The target is a DUF2695 domain-containing protein from Arthrobacter.

Target sequence: MDDQQVPDIEGQLRLLSDQLTLPKPGECLLCYTYRMLEFGCNGLIWARHYRDLMAPRATGLEARLAAKGGYCDCEIFANGYEPNADLWDPGGYCAEHQPDPLPPCQQVRRGSTQPCRLWRPRWRPPGGRVYRWW

Starting minibinder sequence: NKEKEKLIRIIELLMDRLARMGDGNKKEFKKKAKKMLDKLREKLKGPLTEEEMRKILKKLIKIYIMLELLN

Co-folded model of the target and the binder:
């Protein structure tokens, strides 16, 4: 006899949540975190979630992100990294520009927390700050 | 009507989970999530289109995902 149970509402939500929040094979930290921002931002919860699943030895992750101004998941992109404009353009500033969707991650080695080539560090002038206030 | 009942049950589940959630640095999330759930509960008392109910479900799923990750 097959011992299957139909999941209750909480079980259904948990299964869907797991499917929506799982890093893809080879997906880099930044592509993953960027995709997860639609679900919210609360400190580095997505960057830490990625580390716990894909790069558990990266114990210095928070310090490295903070050194680039990334104290929460959205600040990673506001202060630390930007799209590599040679490969894609995620935002236009006029109605005629259609933003490119995030391309497939170009992948990284197992255990890495480095970005793939879709991302590059934002430039910081010597002695200056990275400003994102509008 | 069955779809509204399901959404109400999800709201009740999320409210219960928020109440059991520890404080710590999660206070802002708890405040915003509770406010949104209260707003959605009030919307469910009135008439809703099928599209409006789908939008409510999407918001509930996003709250659930953050709850699970923060726990």
């Amino acid at each position: 006899m097959d011992d299957q149970q139909v999941p209750d509402i909480e079980g259904q939500l948990r299964l869907l949540s797991d499917q929506l929040t799982l890093p893809k094979p080879g997906e880099c930290l930044l592509c993953y975190t960027y995709r997860m921002l639609e679900f919210g931002c609360n400190g580095l919860i997505w960057a830490r979630h990625y580390r716990d699943l894909m790069a558990p030895r990266a114990t210095g992750l928070e310090a490295r992100l903070a050194a680039k101004g990334g104290y929460c998941d959205c600040e990673i992109f506001a202060n630390g990294y930007e799209p590599n404009a040679d490969l894609w353009d995620p935002g236009g500033y006029c109605a005629e520009h259609q933003p490119d969707p995030l391309p497939p991650c170009q992948q990284v080695r197992r255990g890495s927390t480095q970005p793939c080539r879709l991302w590059r560090p934002r430039w910081r002038p010597p002695g200056g700050r990275v400003y994102r206030w509008w | 009507n069955k779809e509204k009942e399901k959404l109400i049950r999800i709201i009740e589940l999320l409210m219960d989970r928020l109440a059991r959630m520890g404080d710590g640095n999660k206070k802002e999330f708890k405040k915003k999530a509770k406010k949104m759930l209260d707003k959605l509960r009030e919307k469910l008392k009135g008439p809703l289109t099928e599209e409006e109910m789908r939008k409510i479900l999407k918001k509930l799923i996003k709250i659930y995902i953050m709850l699970e990750l923060l726990n």

Every structure and outcome here comes from computation, not from measurement.

Evaluate the binder changes K6->A + I10->Y + F29->W: is the mutant predicted to be better, worse or equivalent?

Result: Worse, so the starting design remains the running best. In the binder's first helix, Y10 keeps contact with target I9 and reaches target L13, while A6 and W29 lose their predecessors' faint contacts. Despite some gains elsewhere, the third helix loses contact between I65 and target L20, and between M66 and target F39, which may matter more.

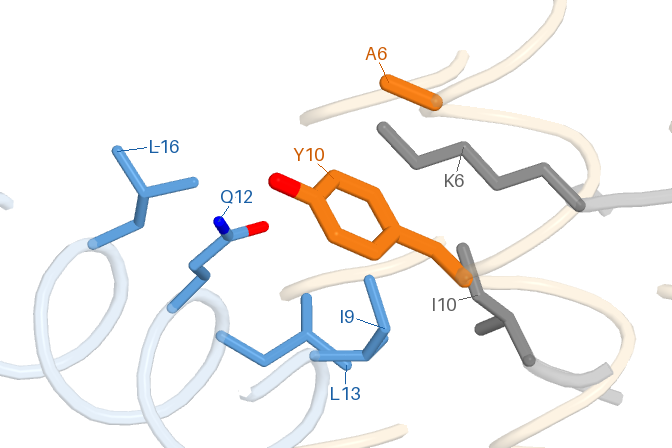
Binder I10->Y and K6->A near target I9, Q12, L13 and L16, with old side chains gray, new ones orange and target residues blue. The close-ups each come from a single predicted structure, whose polar contacts are dashed; a bond that most other predictions lack is treated as absent in the text.

Is R9->H deleterious to predicted binding?

Result: No, it is neutral, and is not kept. Histidine rests against target I9 as arginine does, suggesting that this first-helix contact does not need arginine's charge.

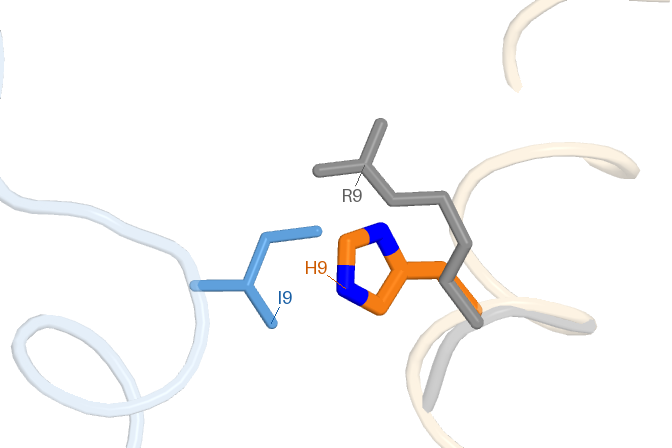
Binder R9->H beside target I9.

Does L67->I cost anything in modelled binding?

Result: No cost, but no gain, so the running best stands. Neither side chain at this third-helix position steadily touches the target. Nearby, binder L69 loses contact with target I45 without evident penalty.

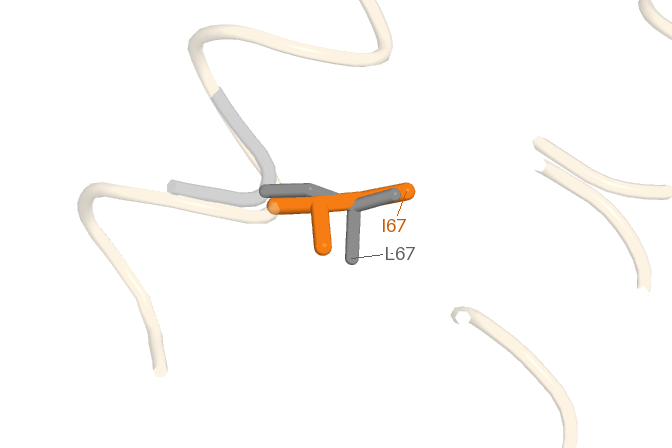
Binder L67->I, with no target residue close enough to draw.

Does R17->F + I61->L + Y64->A weaken predicted binding?

Result: Yes, severely, and the mutant cannot be placed reliably on the target. In the running best, binder R17 forms a salt bridge with target E10, binder I61 meets target L16, and binder Y64 lies across target L13, R14 and S17. Removing both the charge and the broad ring plausibly undermines this patch.

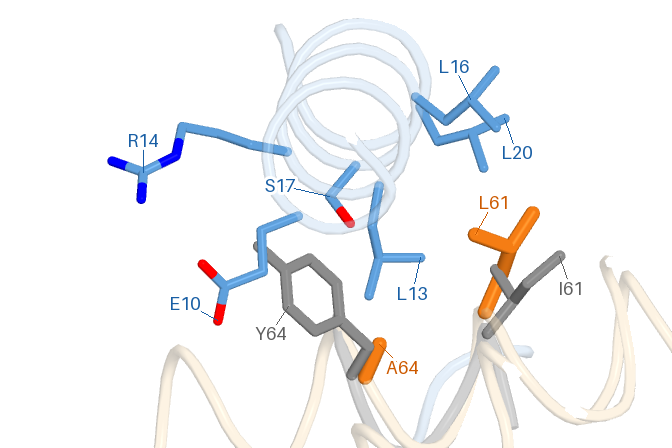
Binder I61->L and Y64->A among target E10, L13, R14, L16, S17 and L20.

Evaluate R17->F + I61->V + Y64->L: a better, worse or equivalent predicted binder?

Result: Far worse, again without a trustworthy bound structure. Keeping binder positions 61 and 64 hydrophobic is not enough here. Both this mutant and the previous one carry R17->F, however, so the missing tyrosine cannot take sole blame.

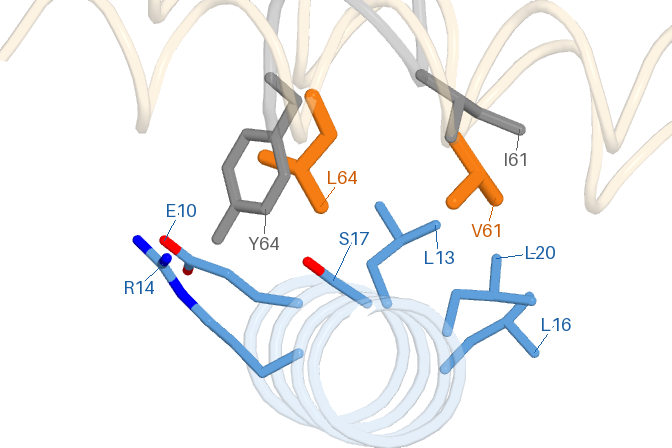
Binder Y64->L and I61->V among target E10, L13, R14, L16, S17 and L20.

Is L69->V deleterious to computed binding?

Result: No, it is advantageous, and the mutant becomes the running best. Near the end of the third helix, valine touches target I45, W46 and H49, just as leucine does. The smaller side chain may fit more comfortably, but the contacts alone do not explain the gain.

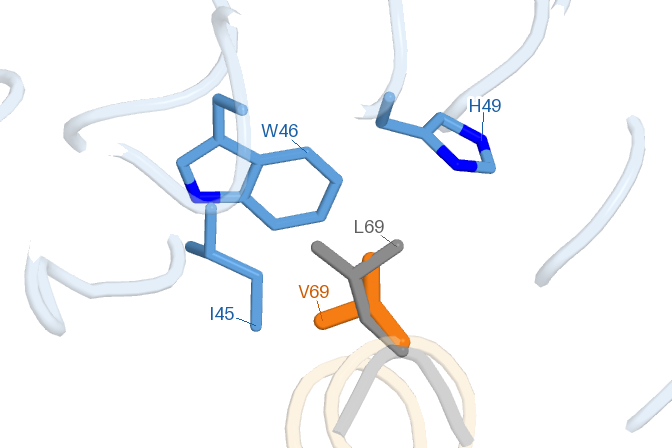
Binder L69->V against target I45, W46 and H49.

Does R17->E + V69->I + L70->G cost any predicted binding?

Result: Yes, it does, and the mutant is dropped. Binder E17 faces target E10 with a like charge, probably turning attraction into repulsion. Binder I69 retains only target W46, while G70 trades side-chain contact with target N42 and I45 for a backbone hydrogen bond to N42. Any of these could contribute.

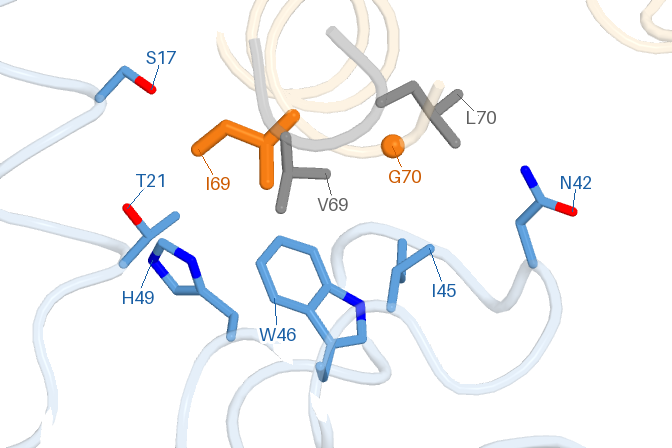
Binder V69->I and L70->G near target N42, I45, W46 and H49.

Does K62->R + I65->R weaken modelled binding?

Result: Yes, greatly, leaving no dependable model of the complex. In the running best, binder K62 pairs with target E38 and touches F39, while binder I65 nestles among target S17, L20, T21, F39 and W46. K62->R preserves charge, so the likelier culprit is I65->R, which brings a long, charged side chain to a largely hydrophobic site.

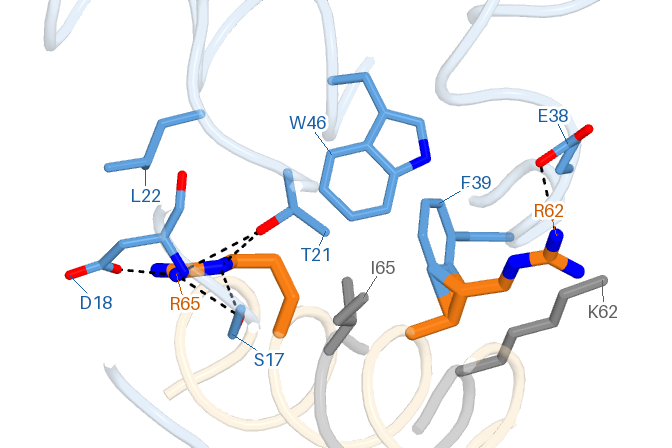
Binder I65->R and K62->R near target S17, T21, E38, F39 and W46.

Evaluate E68->R + V69->M: is predicted binding better, worse or equivalent?

Result: Better, and both changes join the running best. Binder E68 pairs with target R14 but also sits near the negative target E10. Its replacement, R68, forms a salt bridge with target D18 and hydrogen bonds to target S17 and the backbone of R14. Binder M69 keeps target W46 and H49, though not I45. Neither change is tested alone, so the credit cannot be divided.

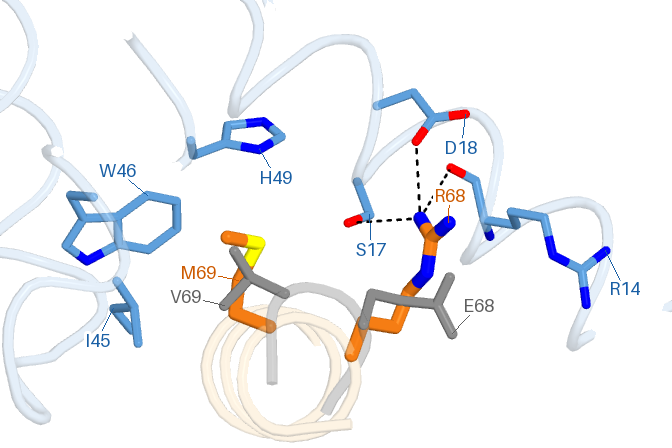
Binder V69->M and E68->R beside target R14, S17, D18, I45, W46 and H49.

Is I10->L + K62->H + M69->L expected to be deleterious to binding?

Result: Yes, deleterious, and none of it is kept. Binder position 10 shifts from target I9 to target L13, and binder R9 also loses I9. Binder H62 replaces the salt bridge to target E38 with a hydrogen bond to its backbone. Binder L69 adds contact with target I45, yet the mutant still falls behind.

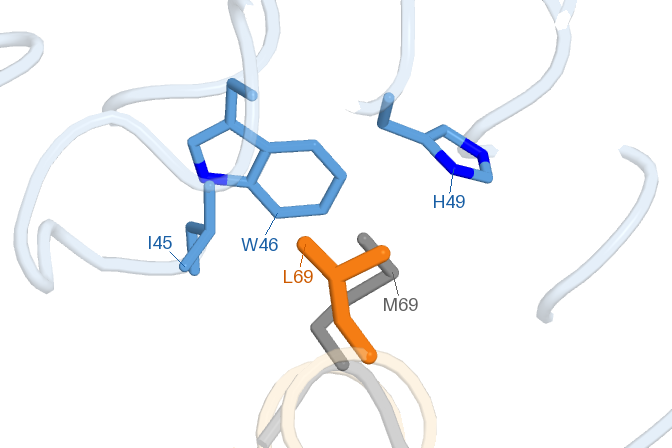
Binder M69->L against target I45, W46 and H49.

Does I10->V + R17->I + I61->N cost anything in computed binding?

Result: Yes, a great deal. Binder V10 only grazes target I9 and L13, binder I17 cannot form the salt bridge to target E10, and the polar N61 scarcely reaches target L16. Together, the changes appear to loosen the hold along this target helix.

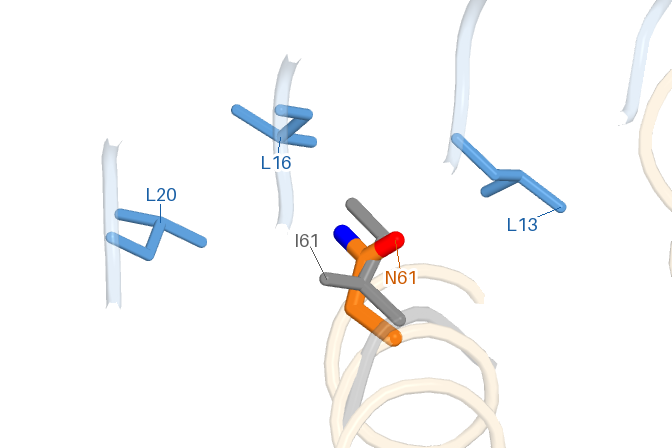
Binder I61->N near target L13, L16 and L20.

Does L13->E + R17->H + R68->S weaken predicted binding?

Result: Yes, it does. Binder L13, which leans on target E10, becomes a negative charge beside it, and binder H17 offers E10 a hydrogen bond in place of a salt bridge. The short binder S68 loses arginine's contacts with target R14, S17 and D18. Either site could account for the decline.

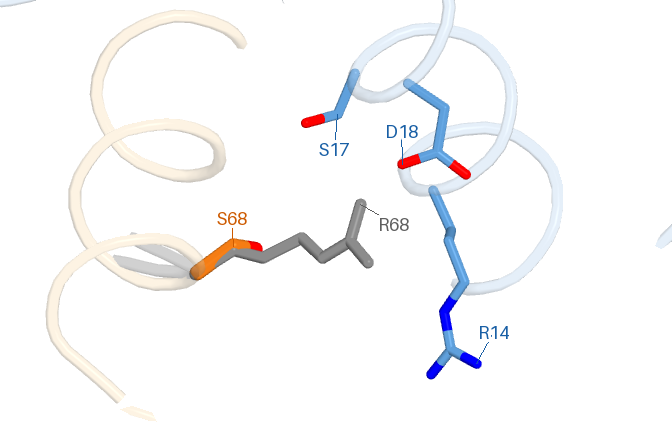
Binder R68->S near target R14, S17 and D18.

Evaluate R17->K + R68->M: better, worse or equivalent in modelled binding?

Result: Equivalent, so the running best keeps both arginines. Binder K17 preserves the salt bridge with target E10, while M68 merely brushes target R14. The polar contacts of binder R68 thus look dispensable, hinting that the previous mutant suffers mainly around target E10.

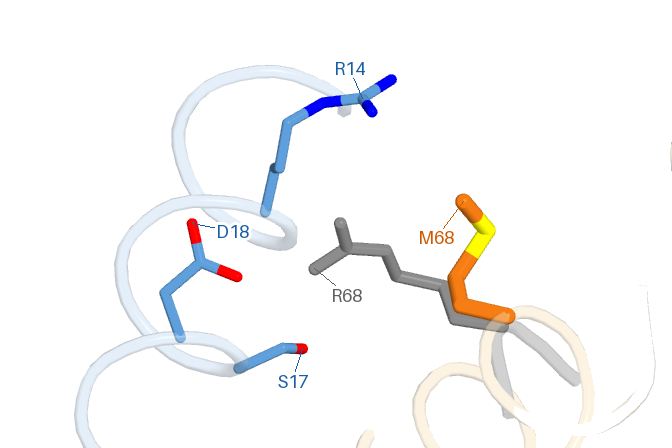
Binder R68->M near target R14, S17 and D18.

Is Y64->R + L70->S deleterious to predicted binding?

Result: Yes, strongly. Binder R64 still meets target L13, R14 and S17, but puts a positive charge beside R14 in place of an aromatic ring. Binder S70 lets go of target N42. Although binder M69 gains target I45, binder I65 loses target L20 and M66 loses target G40 and I45, suggesting a less snug third helix.

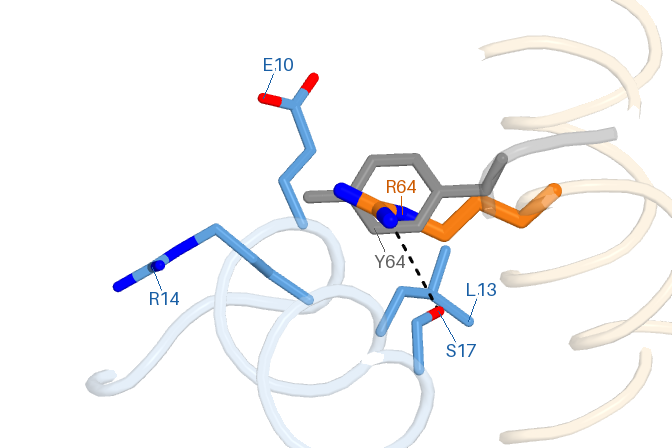
Binder Y64->R among target E10, L13, R14 and S17.

Does K26->A + E28->R + K58->W cost anything in expected binding?

Result: No, it gains predicted binding, and all three changes enter the running best. Binder K58, in the third helix, has no steady partner, whereas W58 lies against target L20, E38 and F39 and hydrogen bonds to E38. This seems to outweigh the lost salt bridge between binder K62 and target E38. Binder positions 26, in a loop, and 28, in the second helix, make no lasting contact before or after, so tryptophan is the likeliest contributor, though it is not isolated.

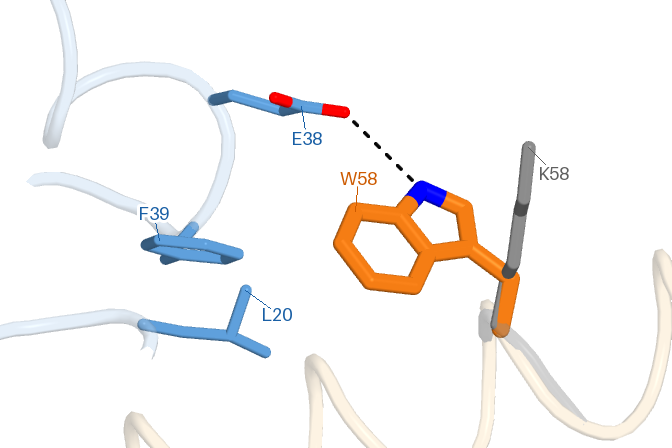
Binder K58->W beside target L20, E38 and F39.

Does R17->Y + W58->M weaken computed binding?

Result: Yes, so the running best stands. Binder Y17 hydrogen bonds to target E10 without pairing charges, and M58 makes none of tryptophan's steady contacts. The salt bridge from binder K62 to target E38 returns but apparently cannot compensate.

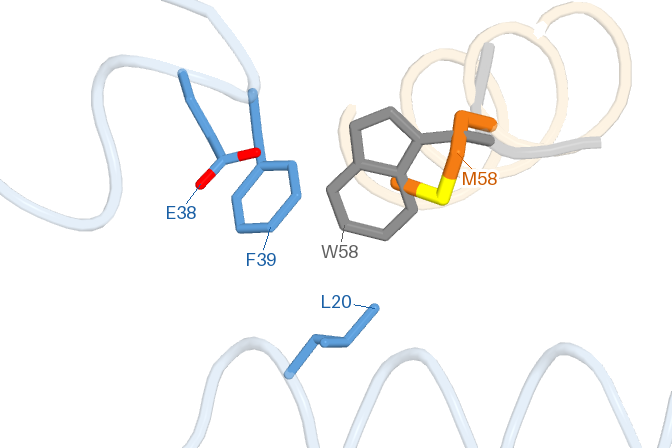
Binder W58->M beside target L20, E38 and F39.

The overall best carries K26->A + E28->R + K58->W + E68->R + L69->M relative to the start. It is predicted to bind far better, with a confidently modelled interface.

Final sequence: NKEKEKLIRIIELLMDRLARMGDGNAKRFKKKAKKMLDKLREKLKGPLTEEEMRKILWKLIKIYIMLRMLN

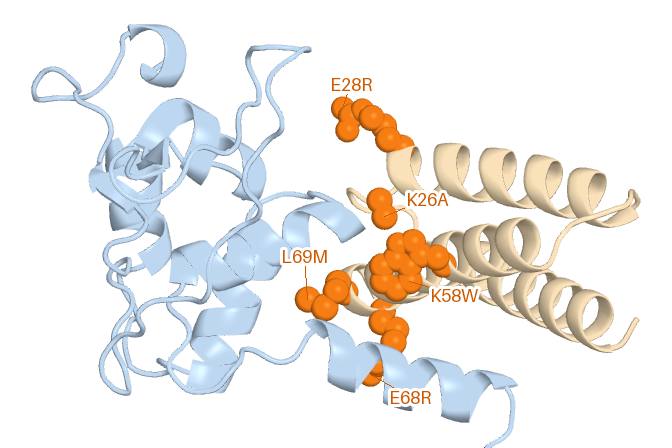
The final complex, with the target pale blue, the binder pale orange and side chains that differ from the start as orange spheres.

The predictions favor a largely hydrophobic face on the binder's third helix: tryptophan at 58 against target L20, E38 and F39, isoleucine at 61 on target L16, tyrosine at 64 across target L13, R14 and S17, and isoleucine at 65 among target L20, F39 and W46. Binder M66 and L70 extend this face, and methionine or valine at 69 suits target W46 and H49. Position 68 accepts arginine and apparently methionine.

On the binder's first helix, they favor isoleucine at 10 against target I9 and a positive side chain, arginine or lysine, at 17 opposite target E10. The things to avoid, all inferred from combined changes, are negative charges near target E10, arginine at binder 64 or 65, a small polar residue at 61, and loss of the rings at 58 and 64.